This is a designed two-helix minibinder against the DUF6950 domain-containing protein from Comamonadaceae.

Target sequence: MPARLPDWELRLAGLIAQRLPVPFSWGDNDCVLFAADCVAALHGGDPAGAWRGQWHDESTAIRALARQGGLQAAVQAHAAAMGWPEVPPLFAQRGDLVLHRRDGADALAVCTGPALAAPSEGGLLFFGLDHGVVAWRV

Starting binder: MTIEEQLRFLMEAFAEQKKMFRRVLKKNPHLSREERREMTREFRKKMRADMKALLELLAAMARERAKQ

Backbone model:
Amino acid sequence: MPARLPDWELRLAGLIAQRLPVPFSWGDNDCVLFAADCVAALHGGDPAGAWRGQWHDESTAIRALARQGGLQAAVQAHAAAMGWPEVPPLFAQRGDLVLHRRDGADALAVCTGPALAAPSEGGLLFFGLDHGVVAWRV
Amino acid sequence: MTIEEQLRFLMEAFAEQKKMFRRVLKKNPHLSREERREMTREFRKKMRADMKALLELLAAMARERAKQ
Repeated sequence: MPARLPDWELRLAGLIAQRLPVPFSWGDNDCVLFAADCVAALHGGDPAGAWRGQWHDESTAIRALARQGGLQAAVQAHAAAMGWPEVPPLFAQRGDLVLHRRDGADALAVCTGPALAAPSEGGLLFFGLDHGVVAWRV
Repeated sequence: MTIEEQLRFLMEAFAEQKKMFRRVLKKNPHLSREERREMTREFRKKMRADMKALLELLAAMARERAKQ
């Protein structure tokens, strides 16, 4: 597993702070692409770049993820290819990815430390680890 | 969904994680004393890292506000 950049803490905190007011948008600032942006802040380059350009609205996102077996399967396959080991969600650390499942809907979130973050209509939303299904050390 | 409400949630998240950890220990009564001790050590380490993460995020938020 490749090491994070020496200044990854500052880069991640800066990105989160900049995204606080930015609303959700499919294909730009959705839960998957926000996660990809956070991974890029941690490592440089774009290790989750394959996730970009796959959809532009809700219906195309649903179809793209369904072709990959759903969000969990898609992230699992990419994590395996990248060497990102699974960790229990309660032990997720800052920068780790967490699959969150609530009301039958899956979402990818980024651990900010004590909470998870993902885009919402009103900007970046923070929420607890209690509905986490699986997390990956990235 | 205000920024203030989100920040309050972040500040209170530590208590919720402690409750979740206690439930994990309760649901696994067959863990050895040494296994429970090791898990508690790792959880405390995670909690300290979370506090550092929160403080650094608050600093970044202050810097971002100062630009605007």

Every structure here is modelled, and every effect is inferred by comparing how a structure prediction model rates the interfaces; nothing has been measured.

## Round 1: p.Gln17Arg/p.Phe43Trp/p.Leu54Tyr

Is the p.Gln17Arg/p.Phe43Trp/p.Leu54Tyr variant predicted to bind the target more strongly than the reference, meaning the best design so far (here, the start)?

Result: No, it is predicted to bind far more weakly, and the reference stays. In the reference, helix 1's Gln17 touches the target's Leu90 and Leu129 and hydrogen-bonds to the backbone of Pro114. On helix 2, Phe43 covers the target's Leu90 and Phe91, while Leu54 only grazes Pro114. With all three replaced, the model finds no dependable placement for the binder. Perhaps the larger side chains crowd the interface, but the round can't say which one matters.

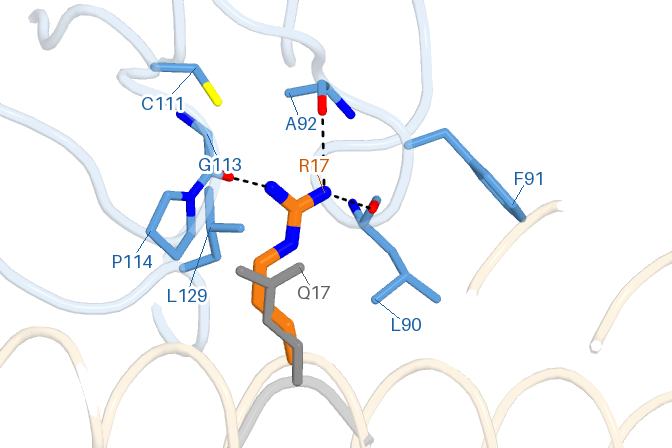
Close-up of p.Gln17Arg, with the old side chain in gray, the new one in orange and target residues, including Leu90, Pro114 and Leu129, in blue. In every panel, a dashed line is a polar contact in that particular model; the description keeps to bonds found in a majority of the models.

## Round 2: p.Asp50His/p.Ala53Leu/p.Glu64Asn

Would p.Asp50His/p.Ala53Leu/p.Glu64Asn hurt how this binder sticks to the target?

Result: Yes, it's predicted to hurt badly, so none of the three is kept. All sit on helix 2. Asp50 lies against the target's Gly113 and Pro114, Ala53 against Arg94, and Glu64 against Ala17 and Gln18. After the replacements, no reliable pose remains to compare. A likely factor is the lost negative charge at 50 and 64, along with extra bulk at 53, though the three effects can't be separated.

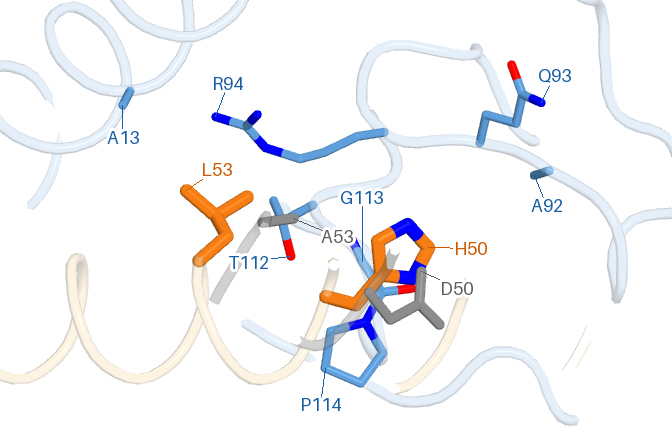
Close-up of p.Asp50His and p.Ala53Leu beside the target's Arg94, Gly113 and Pro114.

## Round 3: p.Ala13Val/p.Lys46Ile

Does p.Ala13Val/p.Lys46Ile damage binding to the target?

Result: It does; binding is predicted to suffer greatly, and the reference is unchanged. Lys46, on helix 2, rests on the target's Leu90 and Phe91 and hydrogen-bonds to the backbone of Ala92. Ile46 keeps only the Phe91 contact. On helix 1, residue 13 goes from a firm contact with the target's Pro114 to a marginal one, and the binder's Gln17, Phe21 and Phe43 each lose a contact too. One plausible reason is that isoleucine's side chain cannot hydrogen-bond as lysine's does.

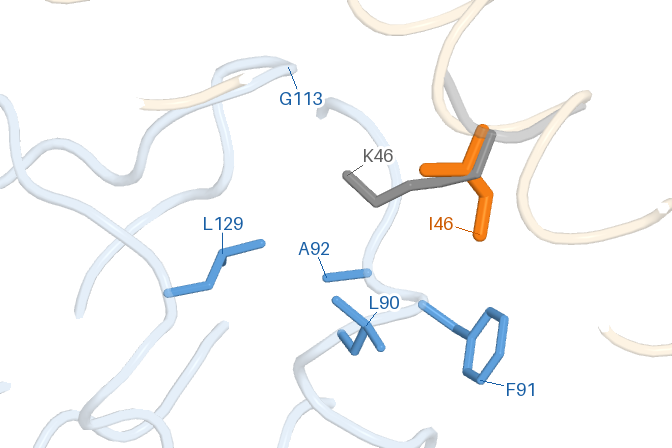
Close-up of p.Lys46Ile beside the target's Leu90, Phe91 and Ala92.

## Round 4: p.Phe43Trp/p.Leu57Glu

Is the p.Phe43Trp/p.Leu57Glu variant predicted to bind the target more strongly?

Result: No, it is predicted to bind far more weakly, and the reference stands. Trp43 still covers the target's Leu90 and Phe91, as Phe43 did. The clearer change is further along helix 2: Leu57 sits on the target's Ile16 and Phe126, whereas Glu57 gives up both and forms a salt bridge with Arg94. Gln17 also loses its hydrogen bond to the backbone of Pro114. Putting a charge where a greasy side chain met greasy neighbors probably costs more than the salt bridge returns.

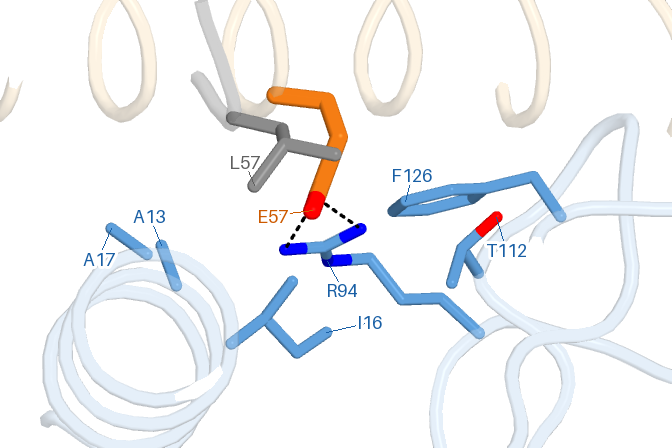
Close-up of p.Leu57Glu beside the target's Ile16, Arg94 and Phe126.

## Round 5: p.Met39Ala/p.Glu42Arg

Would p.Met39Ala/p.Glu42Arg hurt how this binder sticks to the target?

Result: No, likely no real effect is predicted, and the reference is retained. Both positions are at the start of helix 2, where Met39 and Glu42 make only marginal contact with the target's Phe91. Ala39 is just as marginal, while Arg42 gains a fuller contact. Meanwhile the binder's Phe21 lets go of that same Phe91. The gain and the loss may simply offset each other.

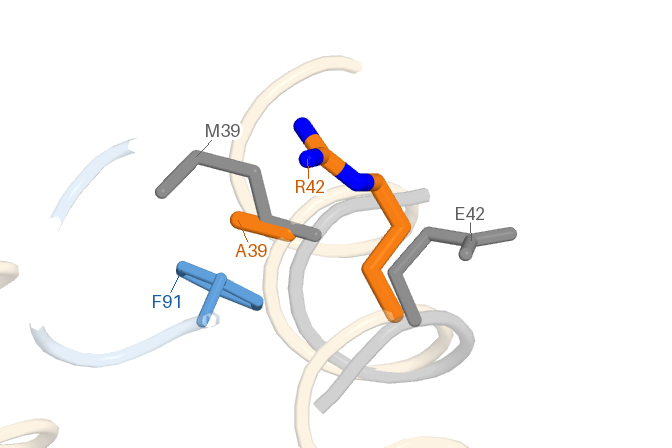
Close-up of p.Met39Ala and p.Glu42Arg beside the target's Phe91.

## Round 6: p.Asp50Asn/p.Glu64Asp

Does p.Asp50Asn/p.Glu64Asp damage binding to the target?

Result: It does; binding is predicted to be weaker, and neither replacement is adopted. Asn50 keeps the contacts Asp50 had with the target's Gly113 and Pro114. Asp64, by contrast, has only a loose hold on Ala17 and Gln18, which Glu64 touched firmly, and Phe43 loses Leu90. Aspartate's shorter side chain may explain the looser fit at 64, but the round doesn't isolate it from the change at 50.

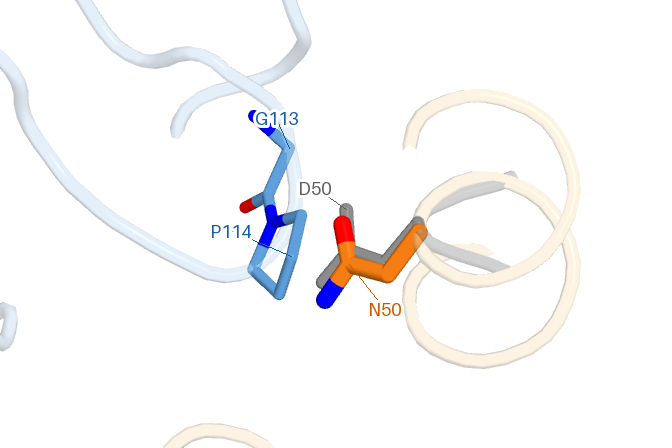
Close-up of p.Asp50Asn beside the target's Gly113 and Pro114.

## Round 7: p.Gln6Leu/p.Phe21Ala/p.Glu56Met

Is the p.Gln6Leu/p.Phe21Ala/p.Glu56Met variant predicted to bind the target more strongly?

Result: No, it appears comparable in the predictions, and the reference remains. On helix 1, Leu6 keeps Gln6's contact with the target's Phe126 and adds Leu20, while Ala21 loses Phe21's contacts with Leu90 and Phe91. On helix 2, Glu56 trades its salt bridge with Arg94 for Met56's contacts with Glu9 and Leu10. The binder's Lys52 picks up a salt bridge with the target's Glu9, but Gln17 loses its hydrogen bond. Gains and losses seem to balance.

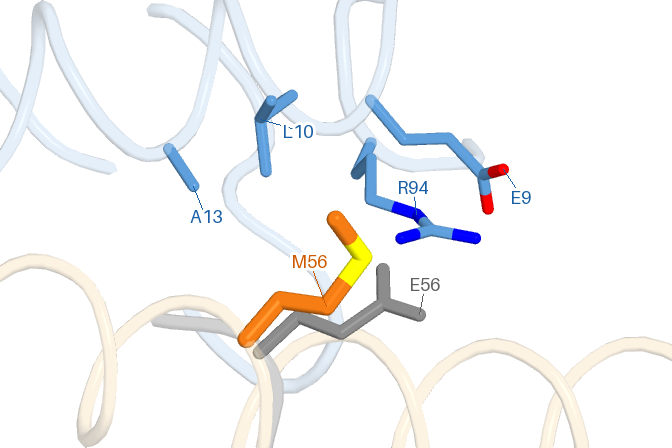
Close-up of p.Glu56Met beside the target's Glu9, Leu10 and Arg94.

## Round 8: p.Phe14Ala/p.Met39Phe

Would p.Phe14Ala/p.Met39Phe hurt how this binder sticks to the target?

Result: No, it should help, according to the prediction, and this variant becomes the reference. Ala14, on helix 1, still touches the target's Pro114, and Phe39 makes the same slight contact with Phe91 that Met39 did. The visible gain is at the binder's first residue: Met1 now makes a backbone-to-backbone hydrogen bond with Gly122 and touches Leu125 and Phe126. Gln17 loses several contacts in exchange. The smaller alanine may let helix 1 settle differently, but the two replacements can't be given separate credit.

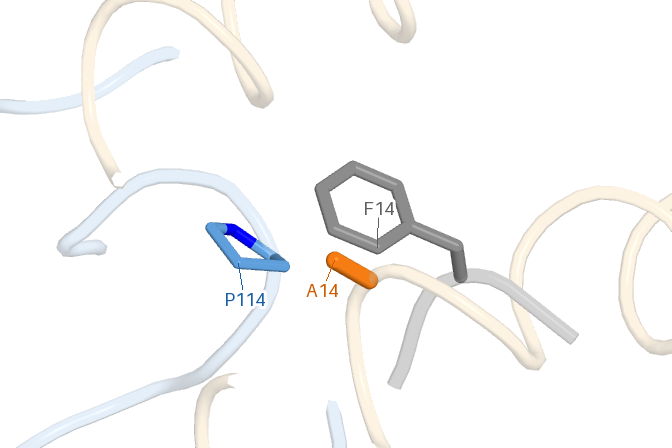
Close-up of p.Phe14Ala beside the target's Pro114.

## Round 9: p.Gln17Arg

Does p.Gln17Arg damage binding to the target?

Result: It does; binding is predicted to suffer greatly, and Gln17 stays. In the current reference Gln17 touches only the target's Pro114. Arg17 reaches Leu90 and Leu129 and hydrogen-bonds to the backbone of Ala92 and Gly113, which looks richer. However, Met1 loses its hydrogen bond with Gly122 and its contacts with Leu125 and Phe126. That loss may be part of the answer, though the contacts alone don't account for so large a drop.

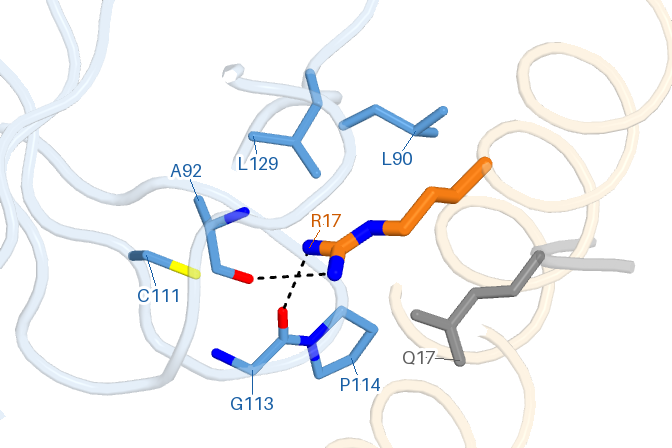
Close-up of p.Gln17Arg beside the target's Leu90, Ala92, Gly113 and Leu129.

## Round 10: p.Phe39Tyr/p.Lys52Gln/p.Leu57Pro

Is the p.Phe39Tyr/p.Lys52Gln/p.Leu57Pro variant predicted to bind the target more strongly?

Result: No, it is predicted to bind far more weakly, and the reference holds. All three positions are on helix 2. Phe39 brushes the target's Phe91, Lys52 sits near the like-charged Arg94, and Leu57 touches Ala13 and Ile16. The replaced version has no trustworthy pose. Proline tends to disrupt helices, so Pro57 is a reasonable suspect, but it wasn't tried alone.

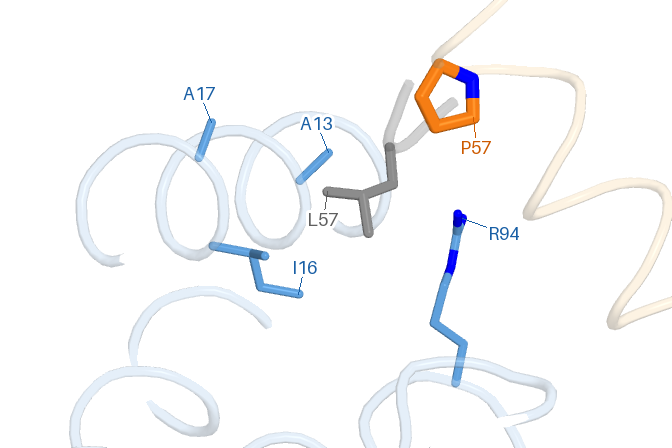
Close-up of p.Leu57Pro beside the target's Ala13, Ile16 and Arg94.

## Round 11: p.Met20Tyr

Would p.Met20Tyr hurt how this binder sticks to the target?

Result: No, it's predicted to help, and Tyr20 joins the reference. Met20, on helix 1, touches only the target's Leu90. Tyr20 touches Leu90, Leu129 and Asp130. Nearby, the binder's Arg23 gains a salt bridge with Asp130 and Phe21 gains contact with Leu90, while Ala14 lets go of Pro114. Because this is a single replacement, the predicted gain belongs to it. Tyrosine's broad aromatic ring, with its polar hydroxyl, probably suits this mix of greasy and charged neighbors.

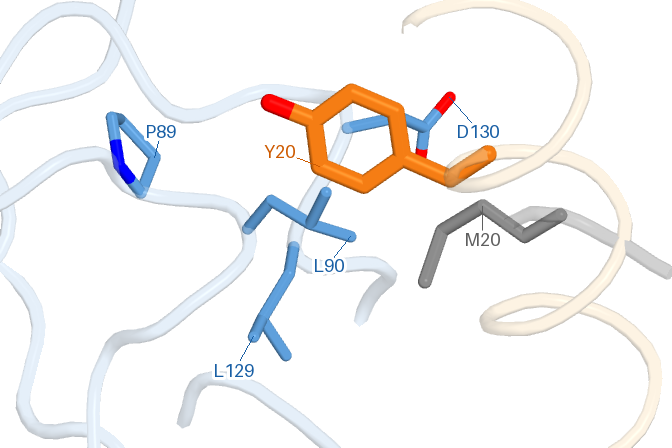
Close-up of p.Met20Tyr beside the target's Leu90, Leu129 and Asp130.

## Round 12: p.Gln17Arg/p.Tyr20Phe

Does p.Gln17Arg/p.Tyr20Phe damage binding to the target?

Result: It does; a large loss of binding is predicted, and the reference is kept. Arg17 touches the target's Pro114, just as Gln17 does. Phe20 holds on to Leu90 but loses Leu129 and Asp130, and Arg23's salt bridge with Asp130 disappears. Phenylalanine lacks tyrosine's hydroxyl, which may weaken the contact with charged Asp130. How much of the drop comes from residue 17 remains open.

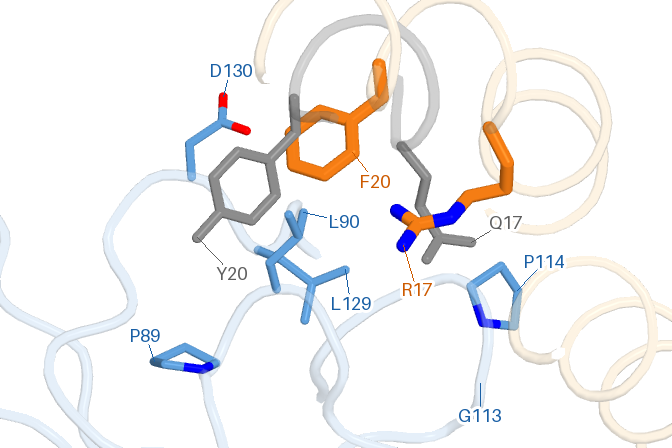
Close-up of p.Gln17Arg and p.Tyr20Phe beside the target's Leu90, Pro114, Leu129 and Asp130.

## Round 13: p.Asp50Tyr/p.Glu64Asp

Is the p.Asp50Tyr/p.Glu64Asp variant predicted to bind the target more strongly?

Result: No, it is predicted to bind far more weakly, and the reference is unaltered. Asp50 rests against the target's Gly113 and Pro114, and Glu64 against Ala17 and Gln18. With both replaced, the model can't place the binder with any assurance. Tyrosine is much bulkier than aspartate and carries no charge, so it may not fit beside Gly113 and Pro114, but Asp64 could contribute as well.

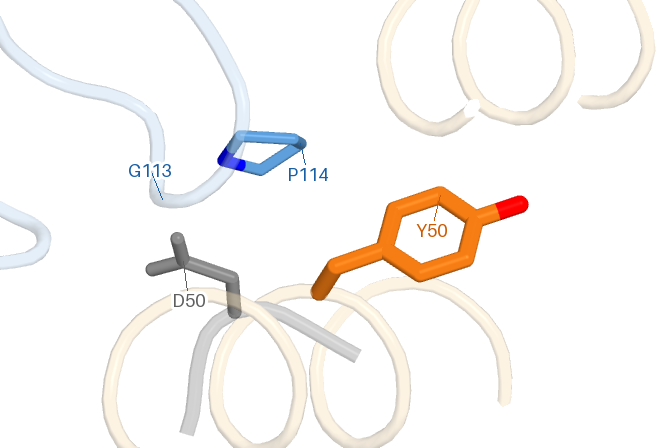
Close-up of p.Asp50Tyr beside the target's Gly113 and Pro114.

## Round 14: p.Gln17Arg

With Tyr20 now in the reference, would p.Gln17Arg hurt how this binder sticks to the target?

Result: Yes, it's predicted to hurt badly, and Gln17 is retained. Arg17 hydrogen-bonds to the backbone of the target's Gly113 and touches Leu129, where Gln17 touched Pro114. Leu57 also gains Phe126. Once more, though, Met1 loses Gly122, Leu125 and Phe126. The loss at Met1 may matter, but the contacts don't fully explain the size of the drop.

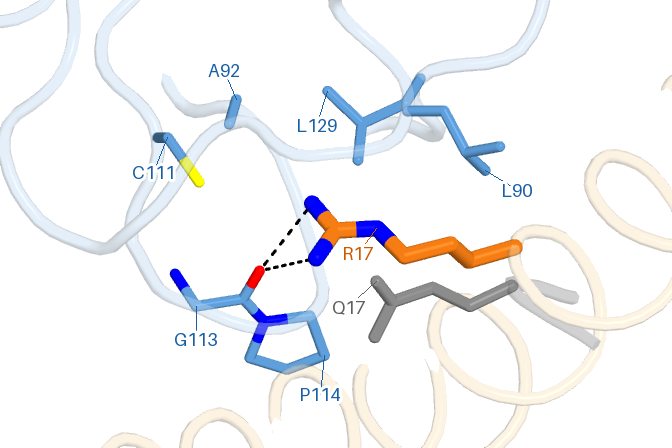
Close-up of p.Gln17Arg, in the design carrying Tyr20, beside the target's Gly113, Pro114 and Leu129.

## Round 15: p.Lys52Arg/p.Glu56Pro/p.Leu57Tyr

Does p.Lys52Arg/p.Glu56Pro/p.Leu57Tyr damage binding to the target?

Result: It does; binding is predicted to suffer greatly, and the reference carries on. Glu56 has a salt bridge with the target's Arg94, which Pro56 cannot make. Leu57 touches Ile16, whereas Tyr57 only skims Phe126. Arg52 has no lasting contact, and Met1 again loses its hold on Gly122, Leu125 and Phe126. Losing a negative charge opposite Arg94, with a proline placed in a helix, is a likely cause, but the three changes are not separated.

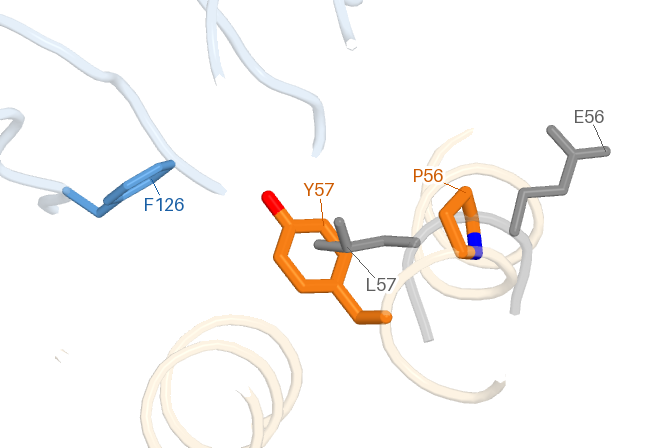
Close-up of p.Glu56Pro and p.Leu57Tyr beside the target's Phe126, with the old binder laid onto the new pose.

## Round 16: p.Gln6Glu/p.Arg23Leu/p.Ala60Arg

Is the p.Gln6Glu/p.Arg23Leu/p.Ala60Arg variant predicted to bind the target more strongly?

Result: No, it is predicted to bind far more weakly, and the reference survives. The binder shifts on the target. Gln6's hydrogen bonds to the backbone of Leu20 and Leu124 give way to a salt bridge between Glu6 and Arg94. Arg60, replacing an alanine that touched Ala13, forms a salt bridge with Glu9. Leu23 can't replace Arg23's salt bridge with Asp130, because it has no charge. New salt bridges evidently don't guarantee a better prediction, though no one replacement can be blamed.

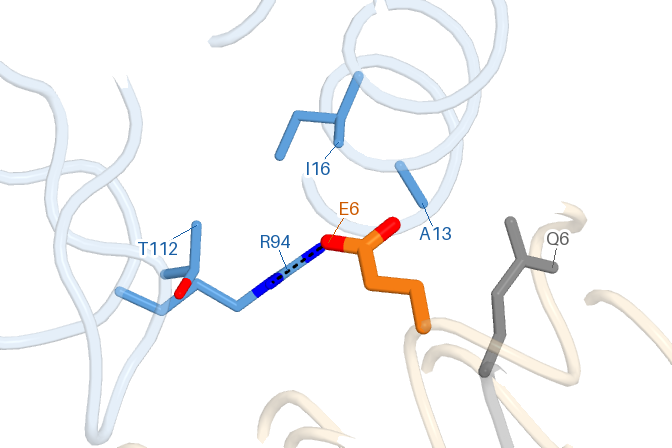
Close-up of p.Gln6Glu beside the target's Ile16 and Arg94, with the old binder laid onto the new pose.

## Round 17: p.Phe9Gln/p.Gln17Arg/p.Glu64Gln

Would p.Phe9Gln/p.Gln17Arg/p.Glu64Gln hurt how this binder sticks to the target?

Result: No, it should help, by the model's reckoning, and all three replacements enter the reference. On helix 1, Phe9 touches the target's Ala115, Phe126 and Phe127; Gln9 keeps Phe126 and adds a hydrogen bond to its backbone. Arg17 touches Pro114 and gains Leu129. Gln64 keeps Glu64's contacts with Ala17 and Gln18. Met1 keeps its hydrogen bond with Gly122 this time. Glutamine's ability to hydrogen-bond may help at 9, but the credit belongs to the set, since Arg17 alone did badly on this same reference.

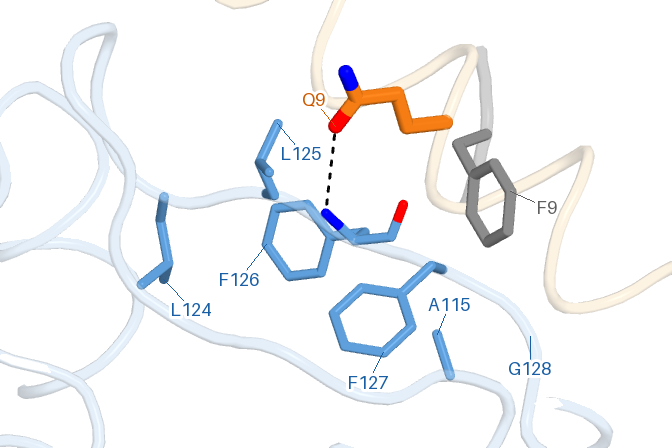
Close-up of p.Phe9Gln beside the target's Ala115, Phe126 and Phe127.

## Round 18: p.Leu10Arg/p.Phe21Leu/p.Ala53Met

Does p.Leu10Arg/p.Phe21Leu/p.Ala53Met damage binding to the target?

Result: It does; binding is predicted to fall sharply, and the reference stays put. Leu10 touches the target's Phe126, Phe21 touches Leu90, and on helix 2 Ala53 touches Arg94. The replaced version has no pose worth trusting. A charged arginine is a poor match for Phe126, which may be part of the trouble, but the other two changes can't be ruled out.

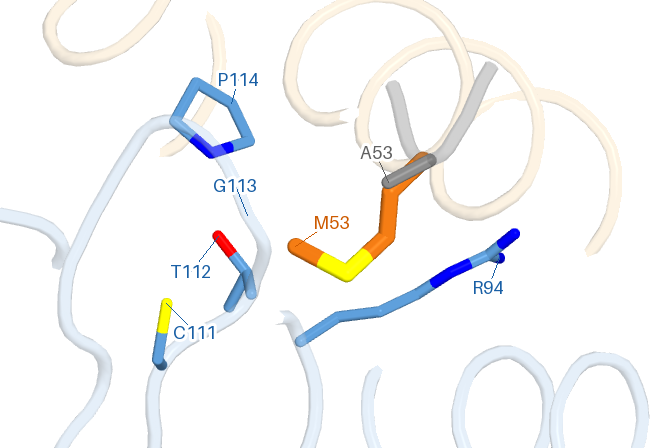
Close-up of p.Ala53Met beside the target's Arg94, Gly113 and Pro114, with the variant laid onto the earlier design's pose.

## Round 19: p.Met1Asn/p.Glu16Asn

Is the p.Met1Asn/p.Glu16Asn variant predicted to bind the target more strongly?

Result: No, it appears comparable in the predictions, so the reference is not replaced. Asn1 keeps the backbone-to-backbone hydrogen bond with the target's Gly122 but loses Met1's contacts with Gly123 and Leu125. Glu16, on helix 1, barely reached Asp130, and Asn16 doesn't touch the target steadily. The surviving backbone bond, which doesn't depend on the side chain, may be why little changes.

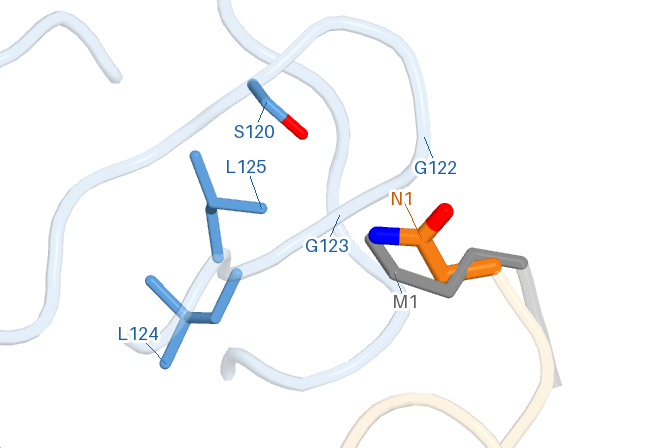
Close-up of p.Met1Asn beside the target's Gly122, Gly123 and Leu125.

## The final design

The best design overall is the one from round 17, predicted to bind far more strongly than the start. It carries p.Phe9Gln/p.Phe14Ala/p.Gln17Arg/p.Met20Tyr/p.Met39Phe/p.Glu64Gln.

Final binder: MTIEEQLRQLMEAAAERKKYFRRVLKKNPHLSREERREFTREFRKKMRADMKALLELLAAMARQRAKQ

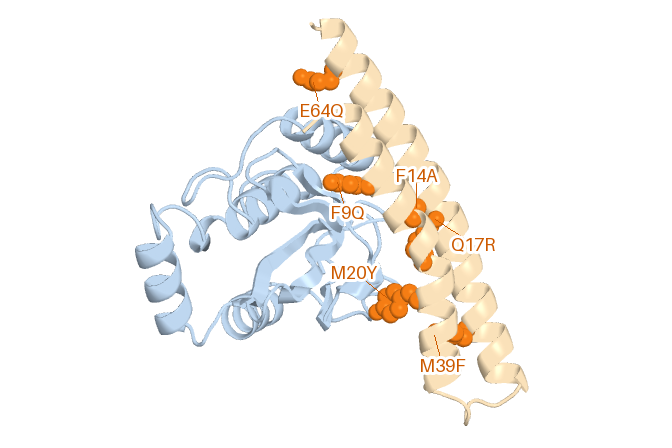
The whole final complex, with the target in pale blue, the binder in pale orange and the side chains that differ from the start as orange spheres.

## What this target wants from a binder

The predictions favor a greasy core with polar contacts around it. Around the target's Leu90 and Phe91, they favor aromatic side chains at 20 and 43 and a lysine at 46, which also hydrogen-bonds to the backbone. Tyr20 is the clearest lesson, because it was tested alone. Position 21 is less certain: Phe21 contributes contacts, yet a set that included alanine there came out even.

Near the target's Ile16 and Phe126, Leu57 is best left alone. Glutamate, proline and tyrosine there all came with large predicted losses, though always alongside other changes. Gln9 and Gln6 supply hydrogen bonds to the target's backbone, and Met1 adds one from its own backbone.

Charge should match its surroundings. Glu56 faces the target's Arg94, and Arg23 faces Asp130. Asp50 is worth keeping beside Gly113 and Pro114, since no set that replaced it did well. At 64, the longer glutamate and glutamine appear in the better designs, while sets with the shorter asparagine or aspartate fared worse.

The predictions advise against prolines in helix 2, bulk at Ala53 and a charge at Leu10, all with the doubt that comes from combined changes. Arg17 calls for the most care: it was predicted to do great harm alone, yet it belongs to the best design alongside Gln9 and Gln64. A replacement's value here depends on its companions.